# Design review: a helical minibinder for transmembrane protein 256 homolog

The binder covered a mostly helical surface of transmembrane protein 256 homolog from Pentapetalae, where aromatic and aliphatic side chains lay alongside polar and charged ones.

Target sequence: MDPSMWHRIAAVSGVAALGLGTYGAHVFKPENPTYKEVWQTASLYHLTHTAALLAAPITKHPNIFGGLLTTGILAFSGTCYTVALLEDRKYSTLAPFGGFAFIGAWASLLF

Starting binder, 64 residues: SEKEEQIQQHIGQIFLYMAKYANLYFKVEDEEKDPEKKEKKKEEIIKNLVKEVLEEQAAIPALL

Backbone model:
Amino acid sequence: MDPSMWHRIAAVSGVAALGLGTYGAHVFKPENPTYKEVWQTASLYHLTHTAALLAAPITKHPNIFGGLLTTGILAFSGTCYTVALLEDRKYSTLAPFGGFAFIGAWASLLF
Amino acid sequence: SEKEEQIQQHIGQIFLYMAKYANLYFKVEDEEKDPEKKEKKKEEIIKNLVKEVLEEQAAIPALL
Repeated sequence: MDPSMWHRIAAVSGVAALGLGTYGAHVFKPENPTYKEVWQTASLYHLTHTAALLAAPITKHPNIFGGLLTTGILAFSGTCYTVALLEDRKYSTLAPFGGFAFIGAWASLLF
Repeated sequence: SEKEEQIQQHIGQIFLYMAKYANLYFKVEDEEKDPEKKEKKKEEIIKNLVKEVLEEQAAIPALL
């Protein structure tokens, strides 16, 4: 995989994180206000792990680190945004798998 | 809420650890000239980063 691909993926993810964060702050008006908090948590995780994704090319295993971070962003933050938008926690099924992907990504730096 | 604020504090702490250890990593990259010492210092920095990040993530209930 092209080593610069992780910078491009991080750039796209970062723009998405900023846009979704702005949406959550100014546009998103859930009927139950606790879902605004779910959105904020999703946004913070998204942005934090996007910043980590920028570092993937300098790691020992860029495709493992970058791939697991991307999977975690899609599964964890994507699921949490969906749960917030639909105001229905039954859509939270994939979030734990995203969390494991994040843990795996960080652990992969040790090898 | 108090619960959500605590979750956001853990996430913010992860980001601060990332910034702290990135600074140390690149300082070693620039300043240490002995290749063997350089790699051992970088490994220790990464080990500490992973430890701190995973401890913060374990404190966040949404991941458990």

The binder's first helix ran past target Glu37, Tyr45 and Ile58, while its second covered target Ile103, Trp106 and Leu110. All structures and binding changes were computed from modelled interfaces, not measured. Each round mutated the current lead, the best binder up to that point.

## Round 1: Glu4Ile/Glu43Asp

Binder Glu4 hydrogen-bonded to target Thr41 and lay against the like-charged Glu37; binder Glu43 grazed target Lys60. The pair came out far behind in the prediction and was dropped. No reliable pose emerged, leaving the cause unresolved.

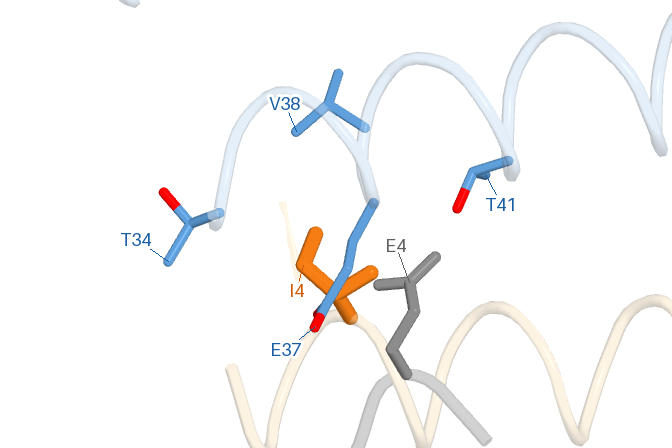
Glu4Ile, with the old side chain gray, the new one orange, and target Glu37, Val38 and Thr41 blue. Each close-up shows one of several predicted models, with close polar atoms joined by dashes; only those that persist from model to model count as bonds in the text.

## Round 2: Phe15Gln/Gln57Tyr

Binder Phe15, on the first helix, scarcely reached target Thr48 and Ala51. Gln57, on the second, hydrogen-bonded to target His49. This variant came out ahead in the prediction and became the current lead.

Gln15 packed against target Thr48 and hydrogen-bonded to it, while Tyr57 kept the His49 bond and added packing on target Tyr45 and Ile103. An amide plausibly suited the threonine hydroxyl, and tyrosine offered a broad ring with a polar tip, but neither mutation could be credited alone.

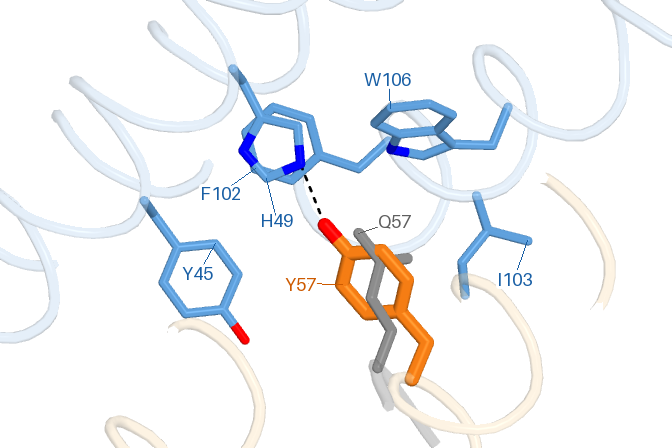
Gln57Tyr among target Tyr45, His49, Phe102, Ile103 and Trp106.

## Round 3: Glu4Met/Leu54Met

Binder Glu4 still sat against target Glu37, and binder Leu54 against target Ile103. In the prediction, the double mutant fell far behind the current lead. Met4 touched target Glu37 and Thr41, and Met54 spread across target Ile103, Trp106 and Ala107. This wider packing did not explain the setback.

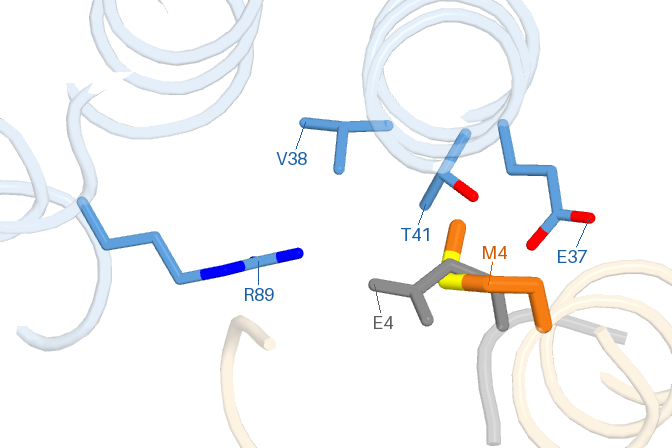
Glu4Met beside target Glu37, Val38, Thr41 and Arg89.

## Round 4: Ile11Gly

Ile11, on the binder's first helix, rested on target Leu44, Tyr45 and Thr48. Glycine came out ahead in the prediction and was carried forward.

The backbones of binder Gly11 and Ile7 now hydrogen-bonded to target Tyr45, and binder Gln8 gained packing on target Thr41. Glycine usually costs helix stability, but removing the side chain probably let this helix settle closer to the target.

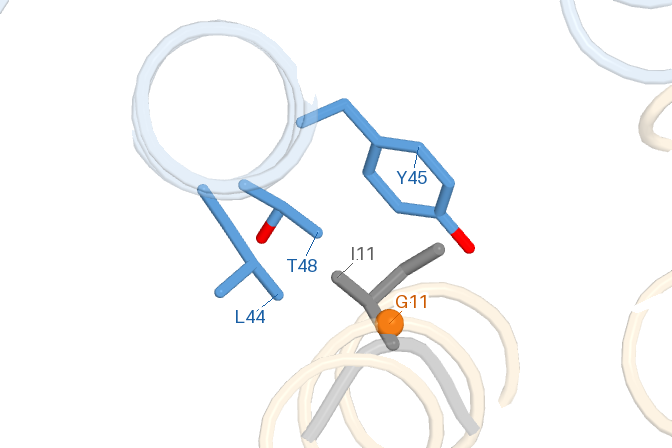
Ile11Gly facing target Leu44, Tyr45 and Thr48.

## Round 5: Val53Leu

Val53, on the binder's second helix, leaned on target Trp106. The prediction put leucine ahead, and it joined the current lead.

Leu53 kept that contact, while binder Tyr57 gained packing and a hydrogen bond with Trp106 and left target Tyr45. Binder Lys47 and Leu49 lost their packing on the target. The longer side chain may have improved the fit around the indole ring indirectly.

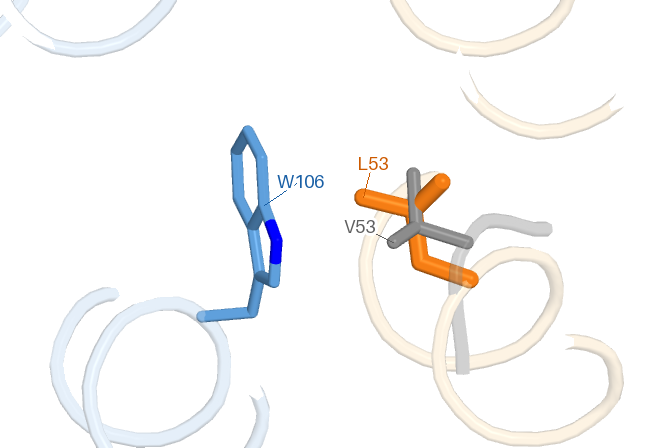
Val53Leu against target Trp106.

## Round 6: Glu4Asp

By now binder Glu4 touched target Glu37 and Val38, hydrogen-bonded to Thr41 and formed a salt bridge with Arg89. Aspartate came out far behind in the prediction.

Asp4 retained the salt bridge but lost the Thr41 bond and placed its charge near target Glu37. Charge alone was apparently insufficient without glutamate's reach.

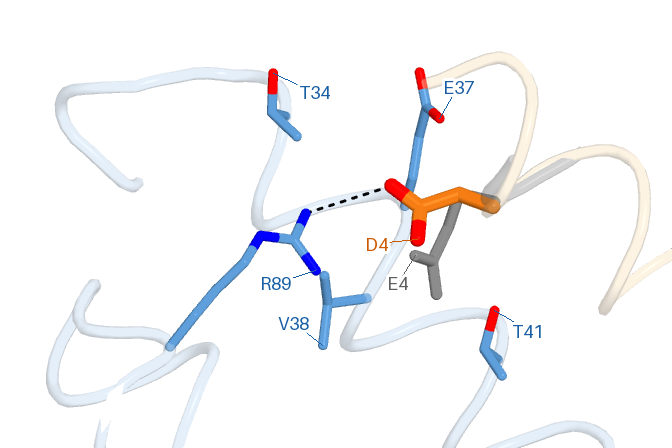
Glu4Asp near target Glu37, Val38, Thr41 and Arg89.

## Round 7: Ser1Asp/Val50Ile

Binder Ser1 hydrogen-bonded through its backbone to target Glu37, and binder Val50 nestled among target Trp106, Leu109 and Leu110. Together the mutations landed far behind in the prediction, without a dependable pose. Repulsion from Glu37 or crowding around the larger isoleucine could have contributed.

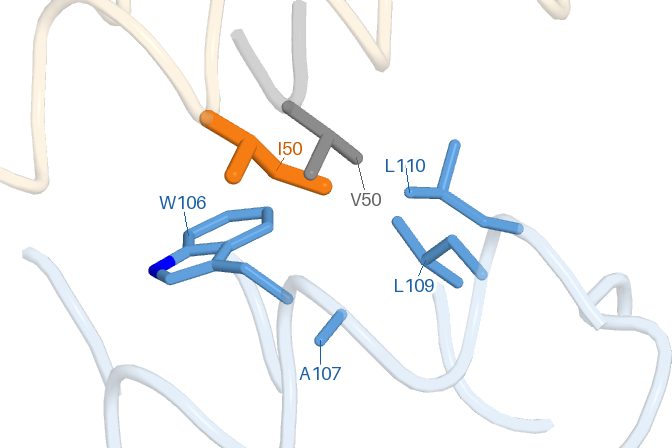
Val50Ile among target Trp106, Leu109 and Leu110.

## Round 8: His10Phe/Ile14His

Binder His10 and Ile14 both brushed target Tyr45, and Ile14 also skimmed Thr48. The pair finished far behind in the prediction. It could not be placed with confidence, and the faint original contacts offered no explanation.

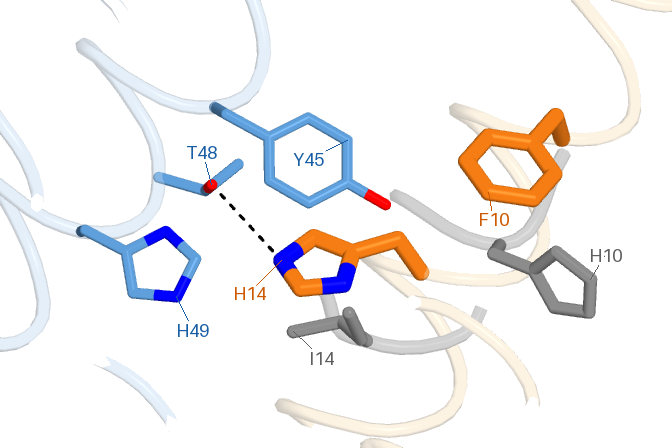
His10Phe/Ile14His near target Tyr45, Thr48 and His49.

## Round 9: Tyr57Gln

Binder Tyr57 hydrogen-bonded to target His49 and Trp106 and packed against Phe102, Ile103 and Trp106. Restoring glutamine left the design far behind in the prediction, with no credible pose. This isolated tyrosine's value in the current lead: glutamine could offer hydrogen bonds, but presumably could not replace the ring's packing.

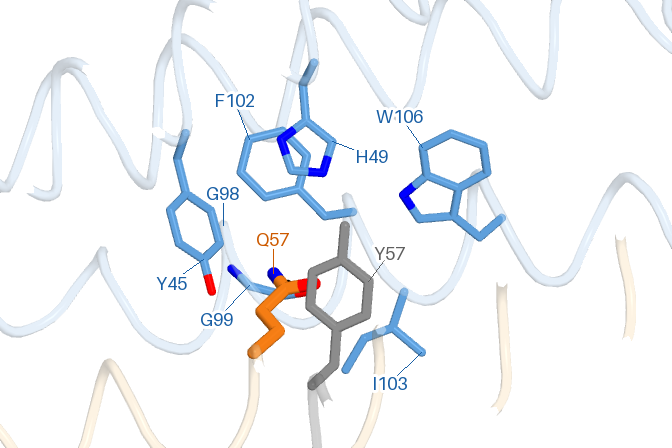
Tyr57Gln amid target His49, Phe102, Ile103 and Trp106.

## Round 10: Ile7Val/Gln8Phe

Binder Ile7 lay on target Thr41 and Tyr45, its backbone bonding to the latter. Binder Gln8 hydrogen-bonded to target Thr41 and the Glu37 backbone, and packed against Thr41 and Leu44. The variant came out far behind in the prediction, its placement uncertain. Phenylalanine's inability to make those side-chain bonds was one possible cause, valine's smaller surface another.

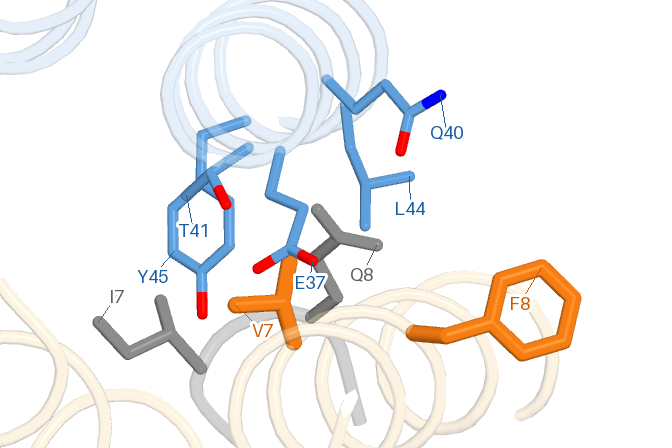
Ile7Val/Gln8Phe opposite target Glu37, Thr41, Leu44 and Tyr45.

## Round 11: Gly11Leu

Binder Gly11 met target Tyr45 through a backbone hydrogen bond. Leucine trailed far behind in the prediction and yielded no trustworthy pose. Since glycine had also beaten isoleucine, bulk here seemed to obstruct the helix's approach.

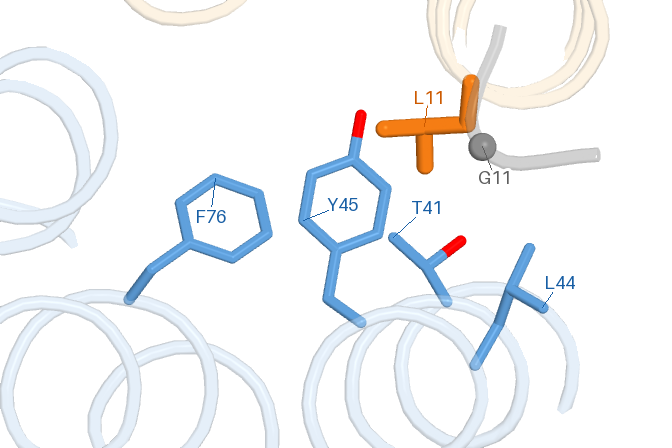
Gly11Leu near target Thr41, Leu44, Tyr45 and Phe76.

## Round 12: Gln15Asn

Binder Gln15 lay against target Thr48 and hydrogen-bonded to it. Asparagine came out behind in the prediction. Asn15 hardly reached Thr48, suggesting that the same amide on a chain one carbon shorter could not span the gap.

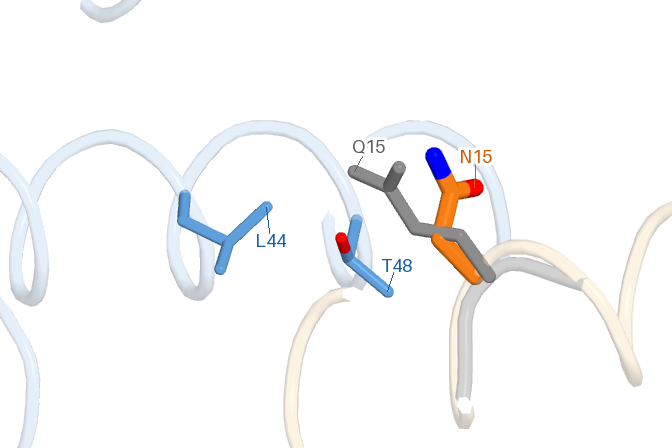
Gln15Asn beside target Leu44 and Thr48.

## Round 13: Met18Gly

Met18, on the binder's first helix, bridged target Thr48, Ala52 and Trp106. With glycine, the design dropped far behind in the prediction and lacked a reliable pose. Removing this side chain probably emptied a largely nonpolar space.

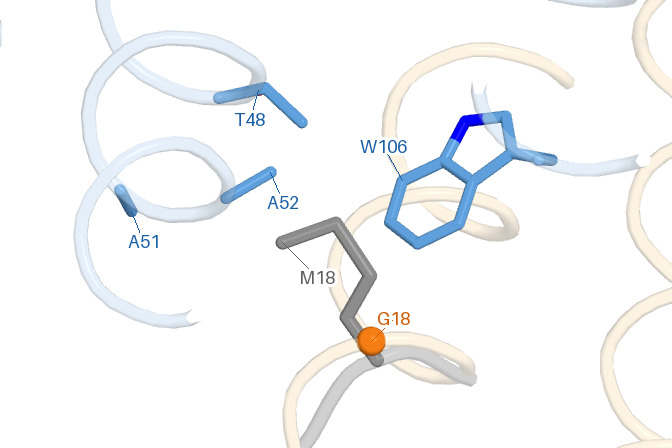
Met18Gly, overlaid on the earlier design's pose, with target Thr48, Ala51, Ala52 and Trp106.

## Round 14: Val50Lys

Binder Val50 occupied the hydrophobic patch of target Trp106, Leu109 and Leu110. The prediction placed lysine far behind. No convincing pose was found; burying a long, charged side chain there was likely costly.

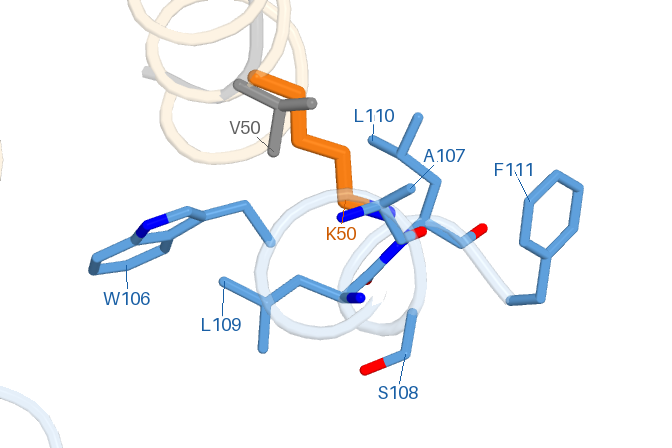
Val50Lys, superimposed on the earlier design's pose, with target Trp106, Leu109 and Leu110.

## Round 15: Met18Gln

Binder Met18, lodged against target Thr48, Ala52 and Trp106, was exchanged for a polar residue of similar length. Glutamine came out far behind in the prediction. It hydrogen-bonded to target His49 but lost methionine's packing, apparently a poor trade.

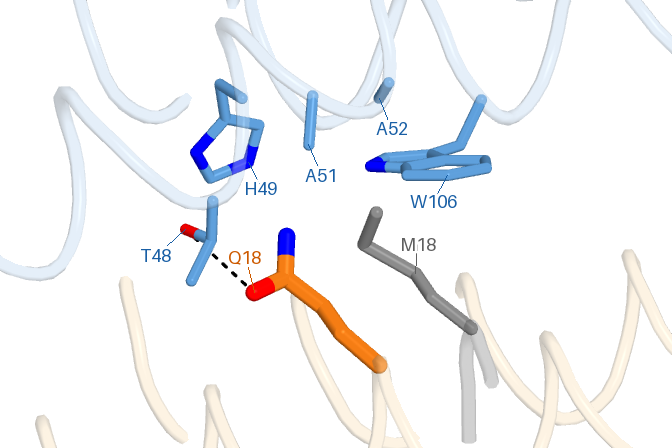
Met18Gln among target Thr48, His49, Ala52 and Trp106.

## Round 16: Met18Phe/Tyr57Val

Binder Met18 and Tyr57 both touched target Trp106, the former also reaching Thr48 and Ala52, the latter His49, Phe102 and Ile103. The combination ended far behind in the prediction, with its pose unresolved. Losing tyrosine might have sufficed, so phenylalanine's own effect remained unknown.

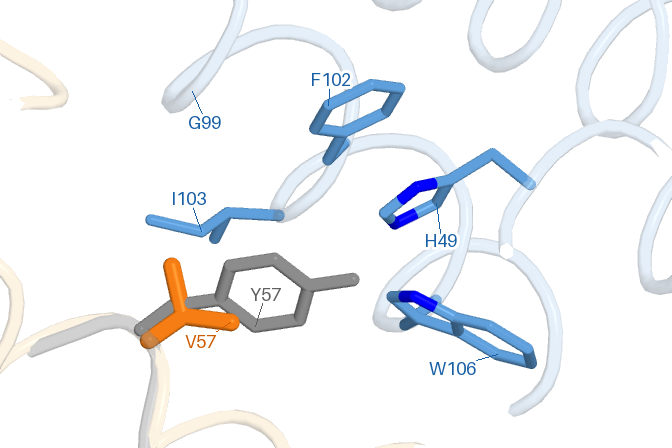
Tyr57Val, laid onto the earlier design's pose, with target His49, Phe102, Ile103 and Trp106.

## Round 17: Gln8Asn

Binder Gln8 linked target Thr41 and the Glu37 backbone through hydrogen bonds while touching Leu44. The shorter amide came out far behind in the prediction. Asn8 kept only the Thr41 bond, and binder Glu4 lost its own bond to that threonine. Glutamine's length seemed to hold this network together.

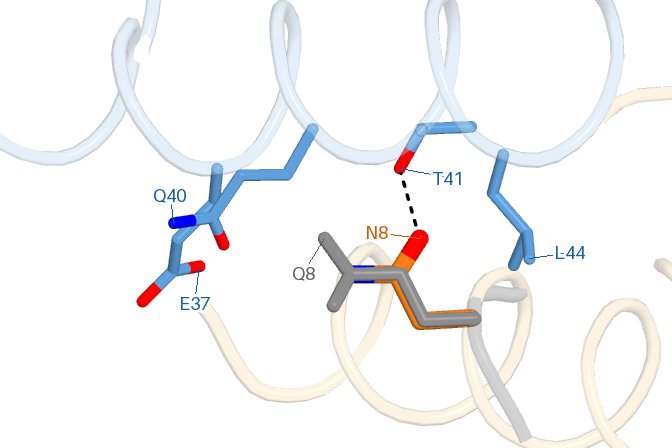
Gln8Asn facing target Glu37, Gln40, Thr41 and Leu44.

## Round 18: Gln8Ala

This mutation removed the binder amide that bonded to target Glu37 and Thr41. In the prediction, alanine finished far behind the current lead. Ala8 only grazed target Thr41 and Leu44, while binder Glu4 lost its Thr41 bond and sat near the like-charged Glu37. Gln8 therefore probably helped position Glu4 as well.

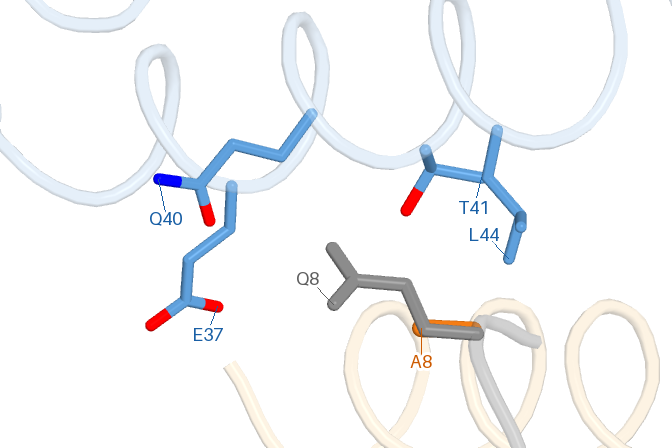
Gln8Ala beside target Glu37, Gln40, Thr41 and Leu44.

## Final design: Ile11Gly/Phe15Gln/Val53Leu/Gln57Tyr

The best design carried the mutations of rounds 2, 4 and 5. It came out far ahead of the start in the prediction, with a confidently modelled interface.

Final sequence: SEKEEQIQQHGGQIQLYMAKYANLYFKVEDEEKDPEKKEKKKEEIIKNLVKELLEEYAAIPALL

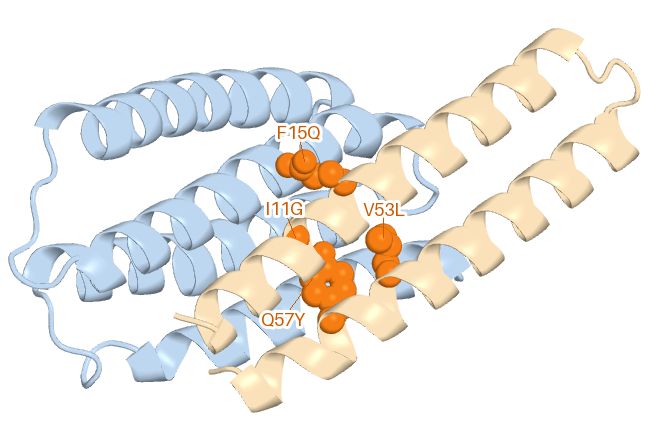
The final complex, with the target pale blue, the binder pale orange and side chains that differ from the start as orange spheres.

## What the predictions favored

At the polar end of the site, the predictions favored long hydrogen-bonding side chains: binder Glu4 for target Thr41 and Arg89, Gln8 for target Thr41 and the Glu37 backbone, and Gln15 for target Thr48. Between them, binder position 11 did best as glycine, its backbone meeting target Tyr45.

Around target Trp106, they favored nonpolar packing from binder Met18, Val50 and Leu53, together with Tyr57, which combined ring contacts with hydrogen bonds to target His49 and Trp106.

The binder changes predicted to weaken binding, and so to avoid, were shorter side chains at 4, 8 and 15, bulk at 11, a gap or polar amide at 18, lysine at 50, and loss of the tyrosine at 57.